User: What chemical problem does this site on a TIGR01244 family phosphatase pose for a nanobody?

Target: MDVKPLDDRLSVMAQPTEEDLERLAQQGYRTVISNRPRGEEDAQPDPERLKTKAEALGMCWKEIPVKPREYSQQDIDAFARALDDAPSPVVGFCRTGMRVTHLWALSKAPHWPLSELQASAEAAGYDLGPLREDLARQQA

Starting nanobody: QLQLVESGGGLVQAGGSLRLSCTASGSVTRMGWFRQGPGKEREFVAYILVNYGATYYADSVKGRFTISRDNAKNTLYLQMNSLKSEDTAVYYCAATTDPSTNEYVWGKGTRVTVSS

Expert: The site mixes acidic side chains, which need polar partners, with prolines, alanines and aromatic rings, which offer nonpolar surface. A binder has to serve both across a strand, loops and a helix. All structures and binding outcomes here are computed, not measured. Numbering runs sequentially along each chain, not by an antibody scheme, and each round modifies the template, the best design so far.

User: With Tyr47Asn/Leu49His/Tyr56Leu, is binding tightened or loosened?

Expert: Greatly loosened, the prediction suggests. In and around CDR2, the binder's Tyr47 hydrogen-bonds to target Ser120, Leu49 rests against target Pro5 and Asp7, and Tyr56 links the target's Pro5 backbone to its helix. The variant has no reliable placement, and no one substitution can be blamed.

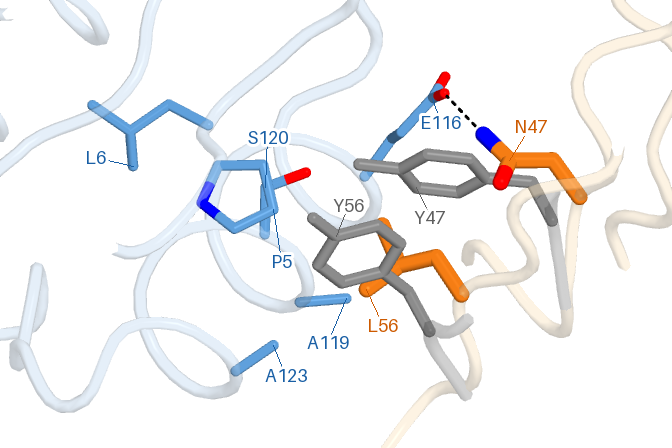
Tyr56Leu and Tyr47Asn, with old side chains gray, new ones orange, and target residues including Pro5, Glu116 and Ser120 blue. In every panel, a dashed line is a polar contact in that particular model; only those that persist from model to model count as bonds in the text.

User: If Asn102Tyr were made, would binding suffer?

Expert: No, it is predicted to hold steady, so the template stays. This CDR3 position gives up its hydrogen bond to target Trp112 for bonds to Asp84 and Lys108, while still touching His111. The exchange seems roughly even.

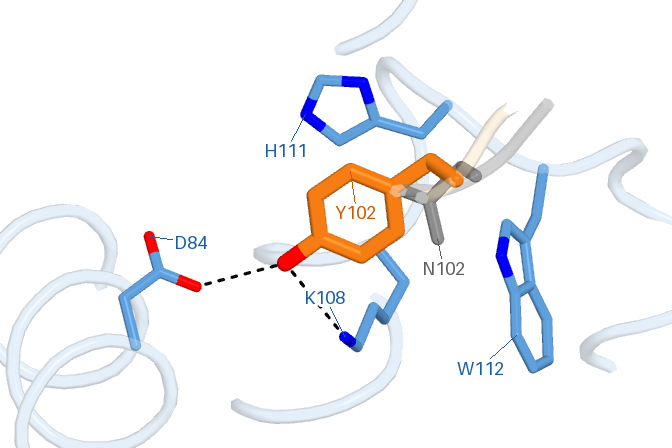
Asn102Tyr beside target Asp84, Lys108, His111 and Trp112.

User: Can the Asn51Arg variant out-bind the template?

Expert: Yes, it is predicted to, and it becomes the template. Asn51 in CDR2 has no lasting contact with the target, whereas the longer arginine reaches Pro89 in a target loop. That reach plausibly outweighs the packing CDR3 loses against target His111 and Glu116.

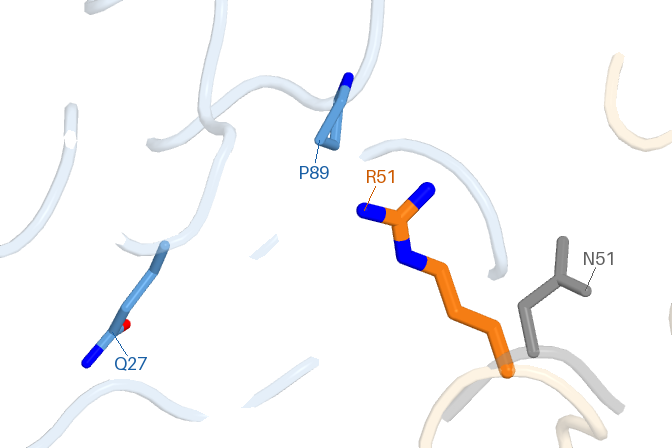
Asn51Arg with target Gln27 and Pro89.

User: If we make Tyr52Phe/Asn102Tyr/Tyr104His, do we lose affinity?

Expert: No, predicted affinity rises greatly, and all three substitutions join Arg51 in the template. Phe52 keeps the contacts with target Pro5 and Asp8 and adds the target's Tyr29. Tyr102 trades hydrogen bonds to target His111 and Trp112 for one to Glu116, and lies against all three plus Pro113. His104 drops the old tyrosine's bond to Glu116, while the binder's Arg30 moves its salt bridge from target Asp8 to Glu116.

Broader aromatic packing may explain the gain, but the credit cannot be divided. Asn102Tyr alone is neutral on the starting design.

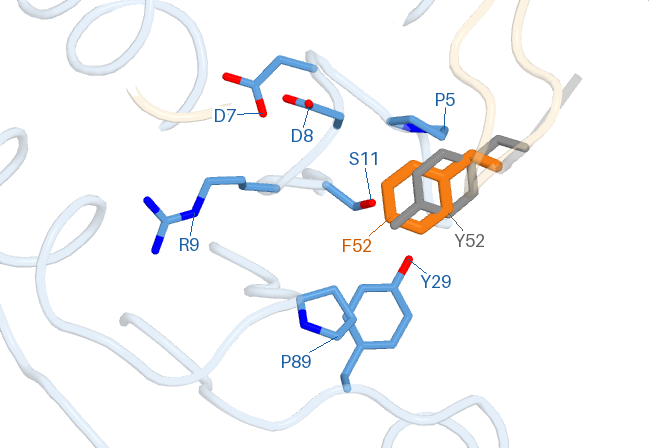
Tyr52Phe among target Pro5, Asp8 and Tyr29.

User: Is Thr96Ile expected to keep, gain or lose binding?

Expert: It is expected to keep it, and the template is unchanged. Neither side chain at this CDR3 position steadily engages the target, which probably explains the tolerance.

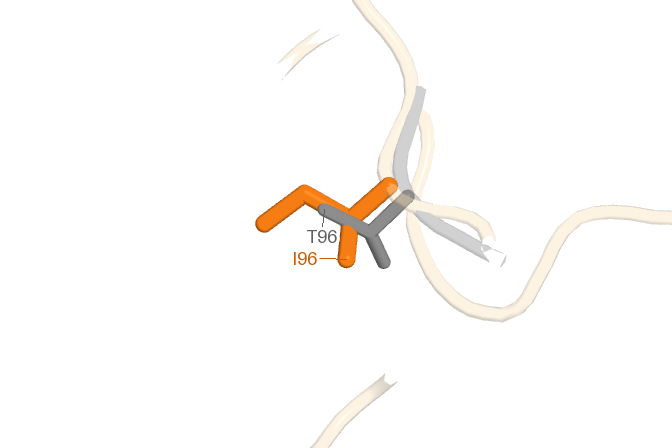
Thr96Ile, with no target residue near enough to draw.

User: Does Thr29Tyr in the binder tighten or loosen binding?

Expert: It loosens modelled binding sharply. The small CDR1 threonine hydrogen-bonds to target Asp8, and with tyrosine no dependable complex emerges. The ring may be too bulky to put its hydroxyl in the same place.

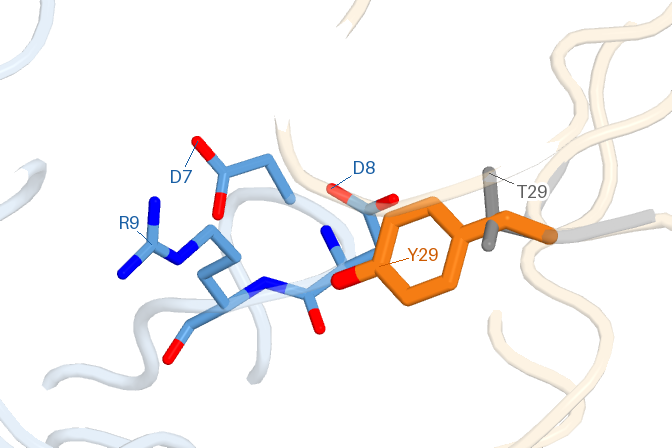
Binder Thr29Tyr, overlaid on the template's pose, near target Asp7, Asp8 and Arg9.

User: Would binding suffer with Leu49Tyr?

Expert: Yes, predicted binding suffers. Both side chains lie against target Asp7 and Asp8, and the variant even adds contacts elsewhere, so the contacts do not explain the loss.

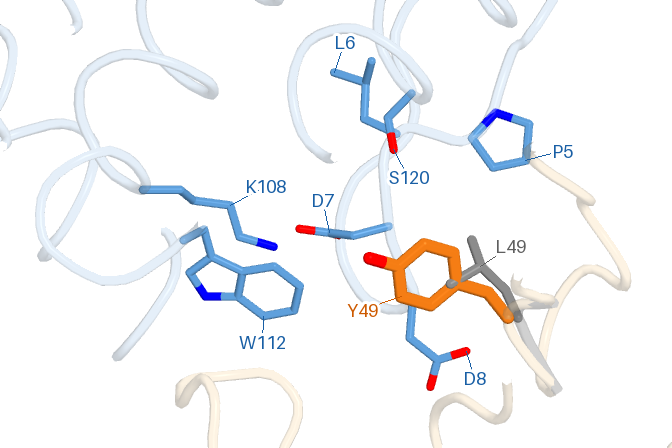
Leu49Tyr with target Asp7, Asp8 and Trp112.

User: Can Arg51Gly/Tyr56Val/Pro99Trp out-bind the template?

Expert: No, it is predicted to fall far short, with no convincing fit. In the current template, Arg51 hydrogen-bonds to target Ser88 and the Asp8 backbone, Tyr56 bonds to the target's Pro5 backbone, and Pro99 leans on target Arg9. Glycine and valine cannot supply those side-chain bonds, and tryptophan adds bulk. Any of these could contribute.

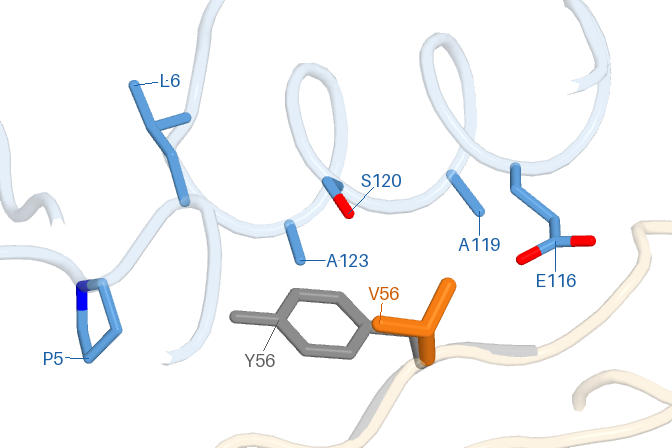
Tyr56Val, superimposed on the template's pose, near target Pro5, Ala119, Ser120 and Ala123.

User: If we make Phe52Tyr/Ser100Pro/Tyr102Asp, do we lose affinity?

Expert: Yes, computed affinity falls steeply, and the binder's placement becomes uncertain. Aspartate removes the ring that spans target His111 to Pro113 and could put negative charge near Glu116. Ser100 only grazes target Arg9, but proline might reshape CDR3, and position 52 regains a hydroxyl. This round cannot separate those effects.

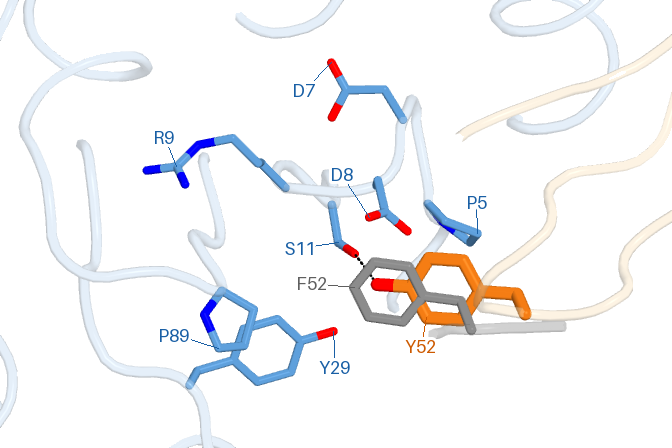
Phe52Tyr beside target Pro5, Asp8 and Tyr29.

User: Should Phe52Leu keep, gain or lose binding?

Expert: It is expected to lose binding. Leucine still touches target Pro5 but no longer meets the target's Asp8 or Tyr29. Being nonpolar is apparently not enough here, and the ring's reach and flat face seem to matter.

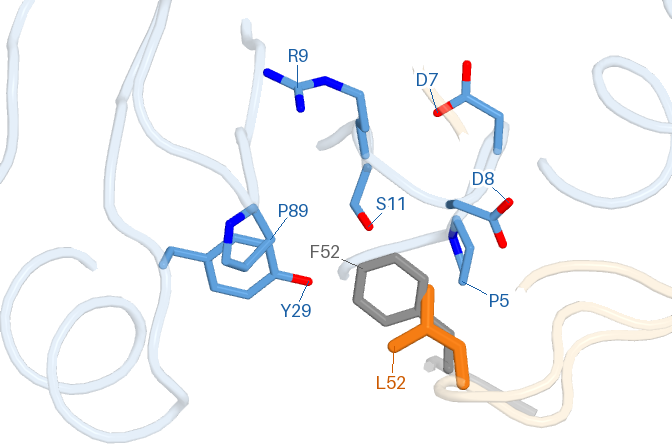
Phe52Leu with target Pro5, Asp8 and Tyr29.

User: With Phe52Gly, is binding tightened or loosened?

Expert: Greatly loosened, going by the prediction, which settles on no clear arrangement. Glycine leaves no side chain to cover target Pro5, Asp8 and Tyr29, and may also make CDR2 more flexible. That fits the milder loss with leucine, which preserves part of the packing.

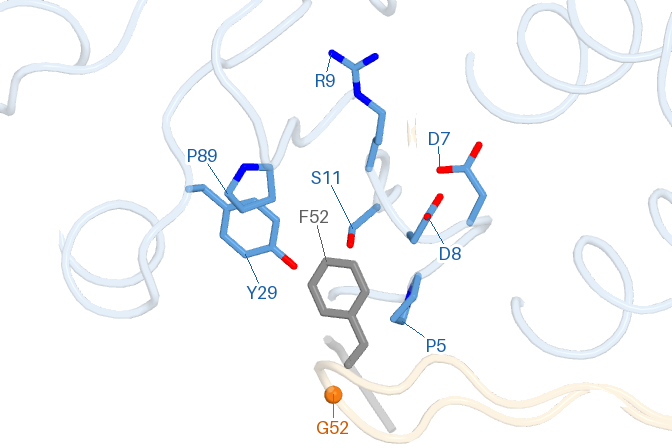
Phe52Gly, placed on the template's pose, near target Pro5, Asp8 and Tyr29.

User: If Leu49Phe/Arg51Gln/Ser100Asn were made, would binding suffer?

Expert: Yes, severely in the prediction, with no trustworthy complex to inspect. Phenylalanine may crowd the spot where Leu49 meets target Asp7 and Asp8, and glutamine lacks arginine's charge and reach toward target Ser88 and Pro89. Ser100 is peripheral, though its substitution cannot be ruled out as a cause.

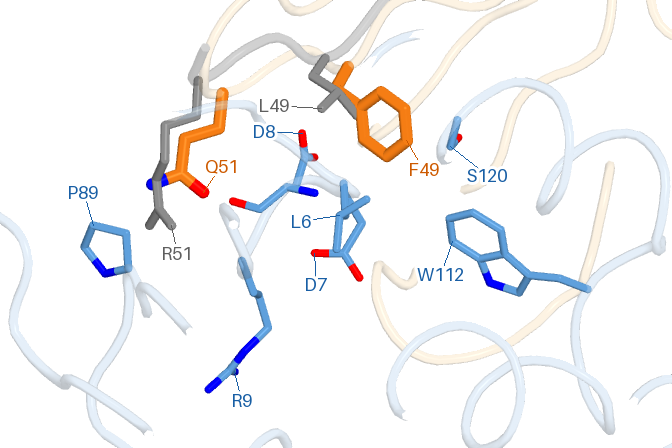
Leu49Phe and Arg51Gln among target Asp7, Asp8 and Pro89.

User: Can Arg51Leu out-bind the template?

Expert: No, its modelled binding falls short. Leucine merely brushes target Asp8, losing arginine's hydrogen bonds to that residue's backbone and to Ser88, along with the Pro89 contact. This single substitution suggests that the position needs a long hydrogen-bond donor.

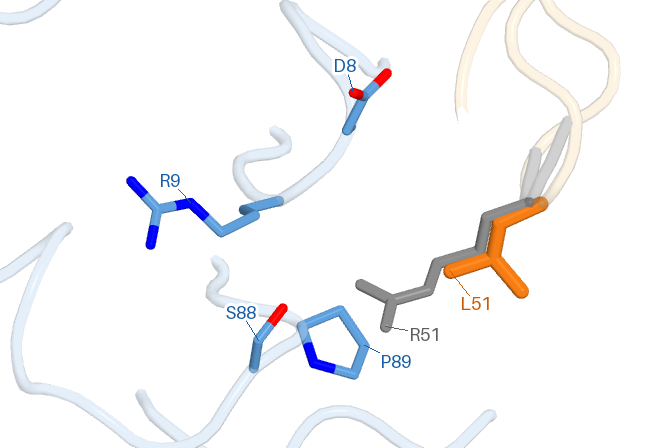
Arg51Leu beside target Asp8, Arg9, Ser88 and Pro89.

User: Do we lose affinity with Thr29Asp/Phe52Tyr/His104Arg?

Expert: Yes, predicted affinity drops heavily, and no binding mode is well supported. Aspartate replaces the threonine that hydrogen-bonds to target Asp8, so repulsion between acids is a reasonable suspect. However, the variant also alters the ring against target Pro5 and puts arginine where His104 has no stable contact, leaving the cause open.

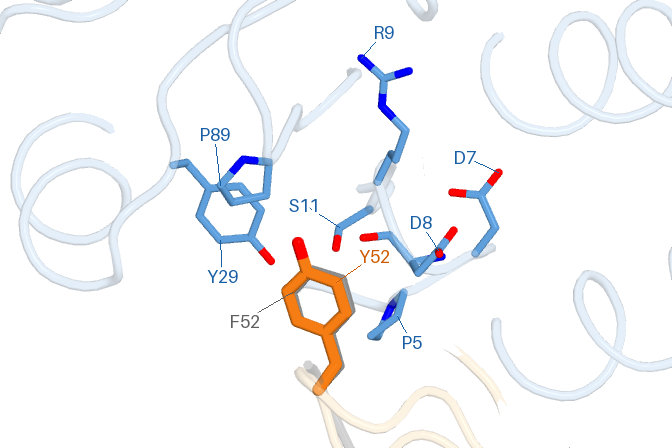
Phe52Tyr, overlaid on the template's pose, with target Pro5, Asp8 and Tyr29.

User: Is Leu49Ile/Tyr56Phe/Tyr102Asp likely to keep, gain or lose binding?

Expert: It is expected to lose a great deal. Ile49 still meets target Asp7 and Asp8. Phe56 stays against the target helix but has no hydroxyl for the Pro5 backbone. Asp102 forms a salt bridge with target Lys108 and a hydrogen bond to Trp112, yet abandons His111, Pro113 and Glu116. The new polar contacts apparently fail to repay the losses, though each substitution's share is unknown.

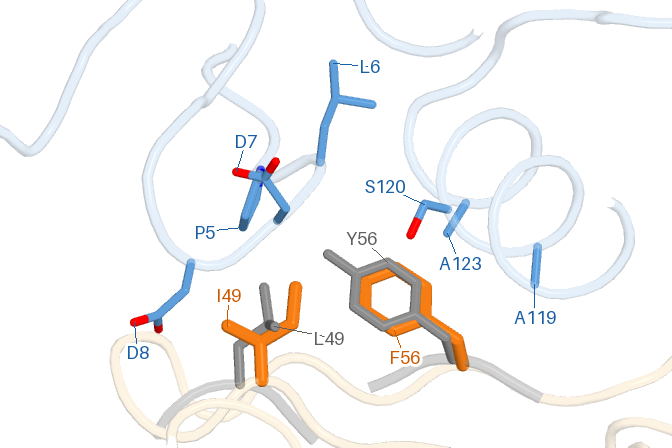
Tyr56Phe and Leu49Ile with target Pro5, Asp7, Asp8 and Ser120.

User: With Tyr47Asn alone, is binding tightened or loosened?

Expert: Loosened, according to the prediction. Tyrosine lies against target Glu116 and hydrogen-bonds to Ser120, while the shorter asparagine only bonds to Glu116. The binder's Tyr102 also loses its packing with target Trp112 and Pro113, so the ring at 47 may help position the wider interface.

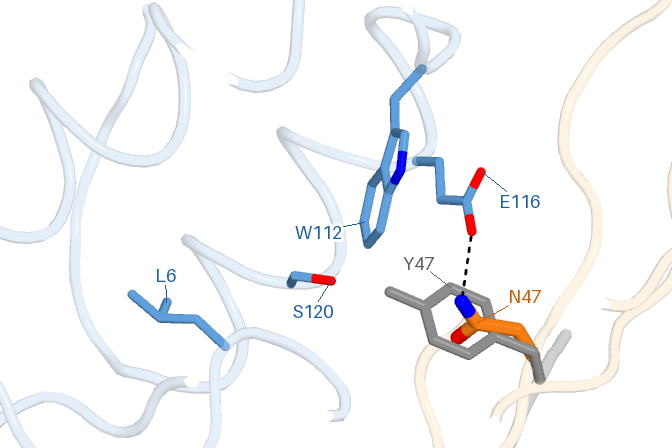
Tyr47Asn near target Trp112, Glu116 and Ser120.

User: Which design comes out best overall?

Expert: The one carrying Asn51Arg/Tyr52Phe/Asn102Tyr/Tyr104His. It is predicted to bind far better than the starting nanobody, with moderate confidence in its modelled interface.

Final nanobody: QLQLVESGGGLVQAGGSLRLSCTASGSVTRMGWFRQGPGKEREFVAYILVRFGATYYADSVKGRFTISRDNAKNTLYLQMNSLKSEDTAVYYCAATTDPSTYEHVWGKGTRVTVSS

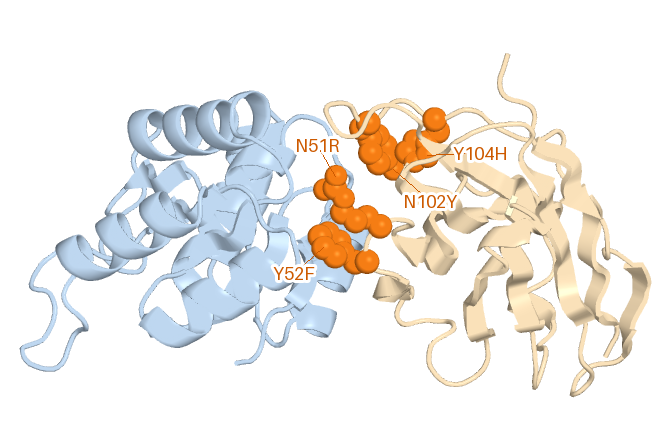
The whole final complex, with the target pale blue, the binder pale orange, and side chains that differ from the start as orange spheres.

User: What does this target want from a binder?

Expert: The predictions favor aromatic packing combined with well-placed hydrogen bonds. Facing the target's Pro5, Asp8 and neighboring loops, they prefer a small hydroxyl at binder position 29, leucine over tyrosine at 49, arginine's long donor side chain at 51, and a phenylalanine ring at 52. Facing the target helix, they prefer tyrosine at 47. Single substitutions support each of these choices.

The binder's Tyr56 joins the target's strand and helix, and its Tyr102 covers the loop leading to target Glu116, although the evidence for their benefit comes from combined substitutions. Binder Arg30 and Lys62 form salt bridges with target Glu116 and Glu122, respectively, but are never varied. Position 96 tolerates isoleucine.

The predictions argue against shrinking binder residues 47, 51 or 52, and against tyrosine at 29 or 49. Less certainly, they disfavor aspartate at 29 or 102, where the best design meets the target's own acids.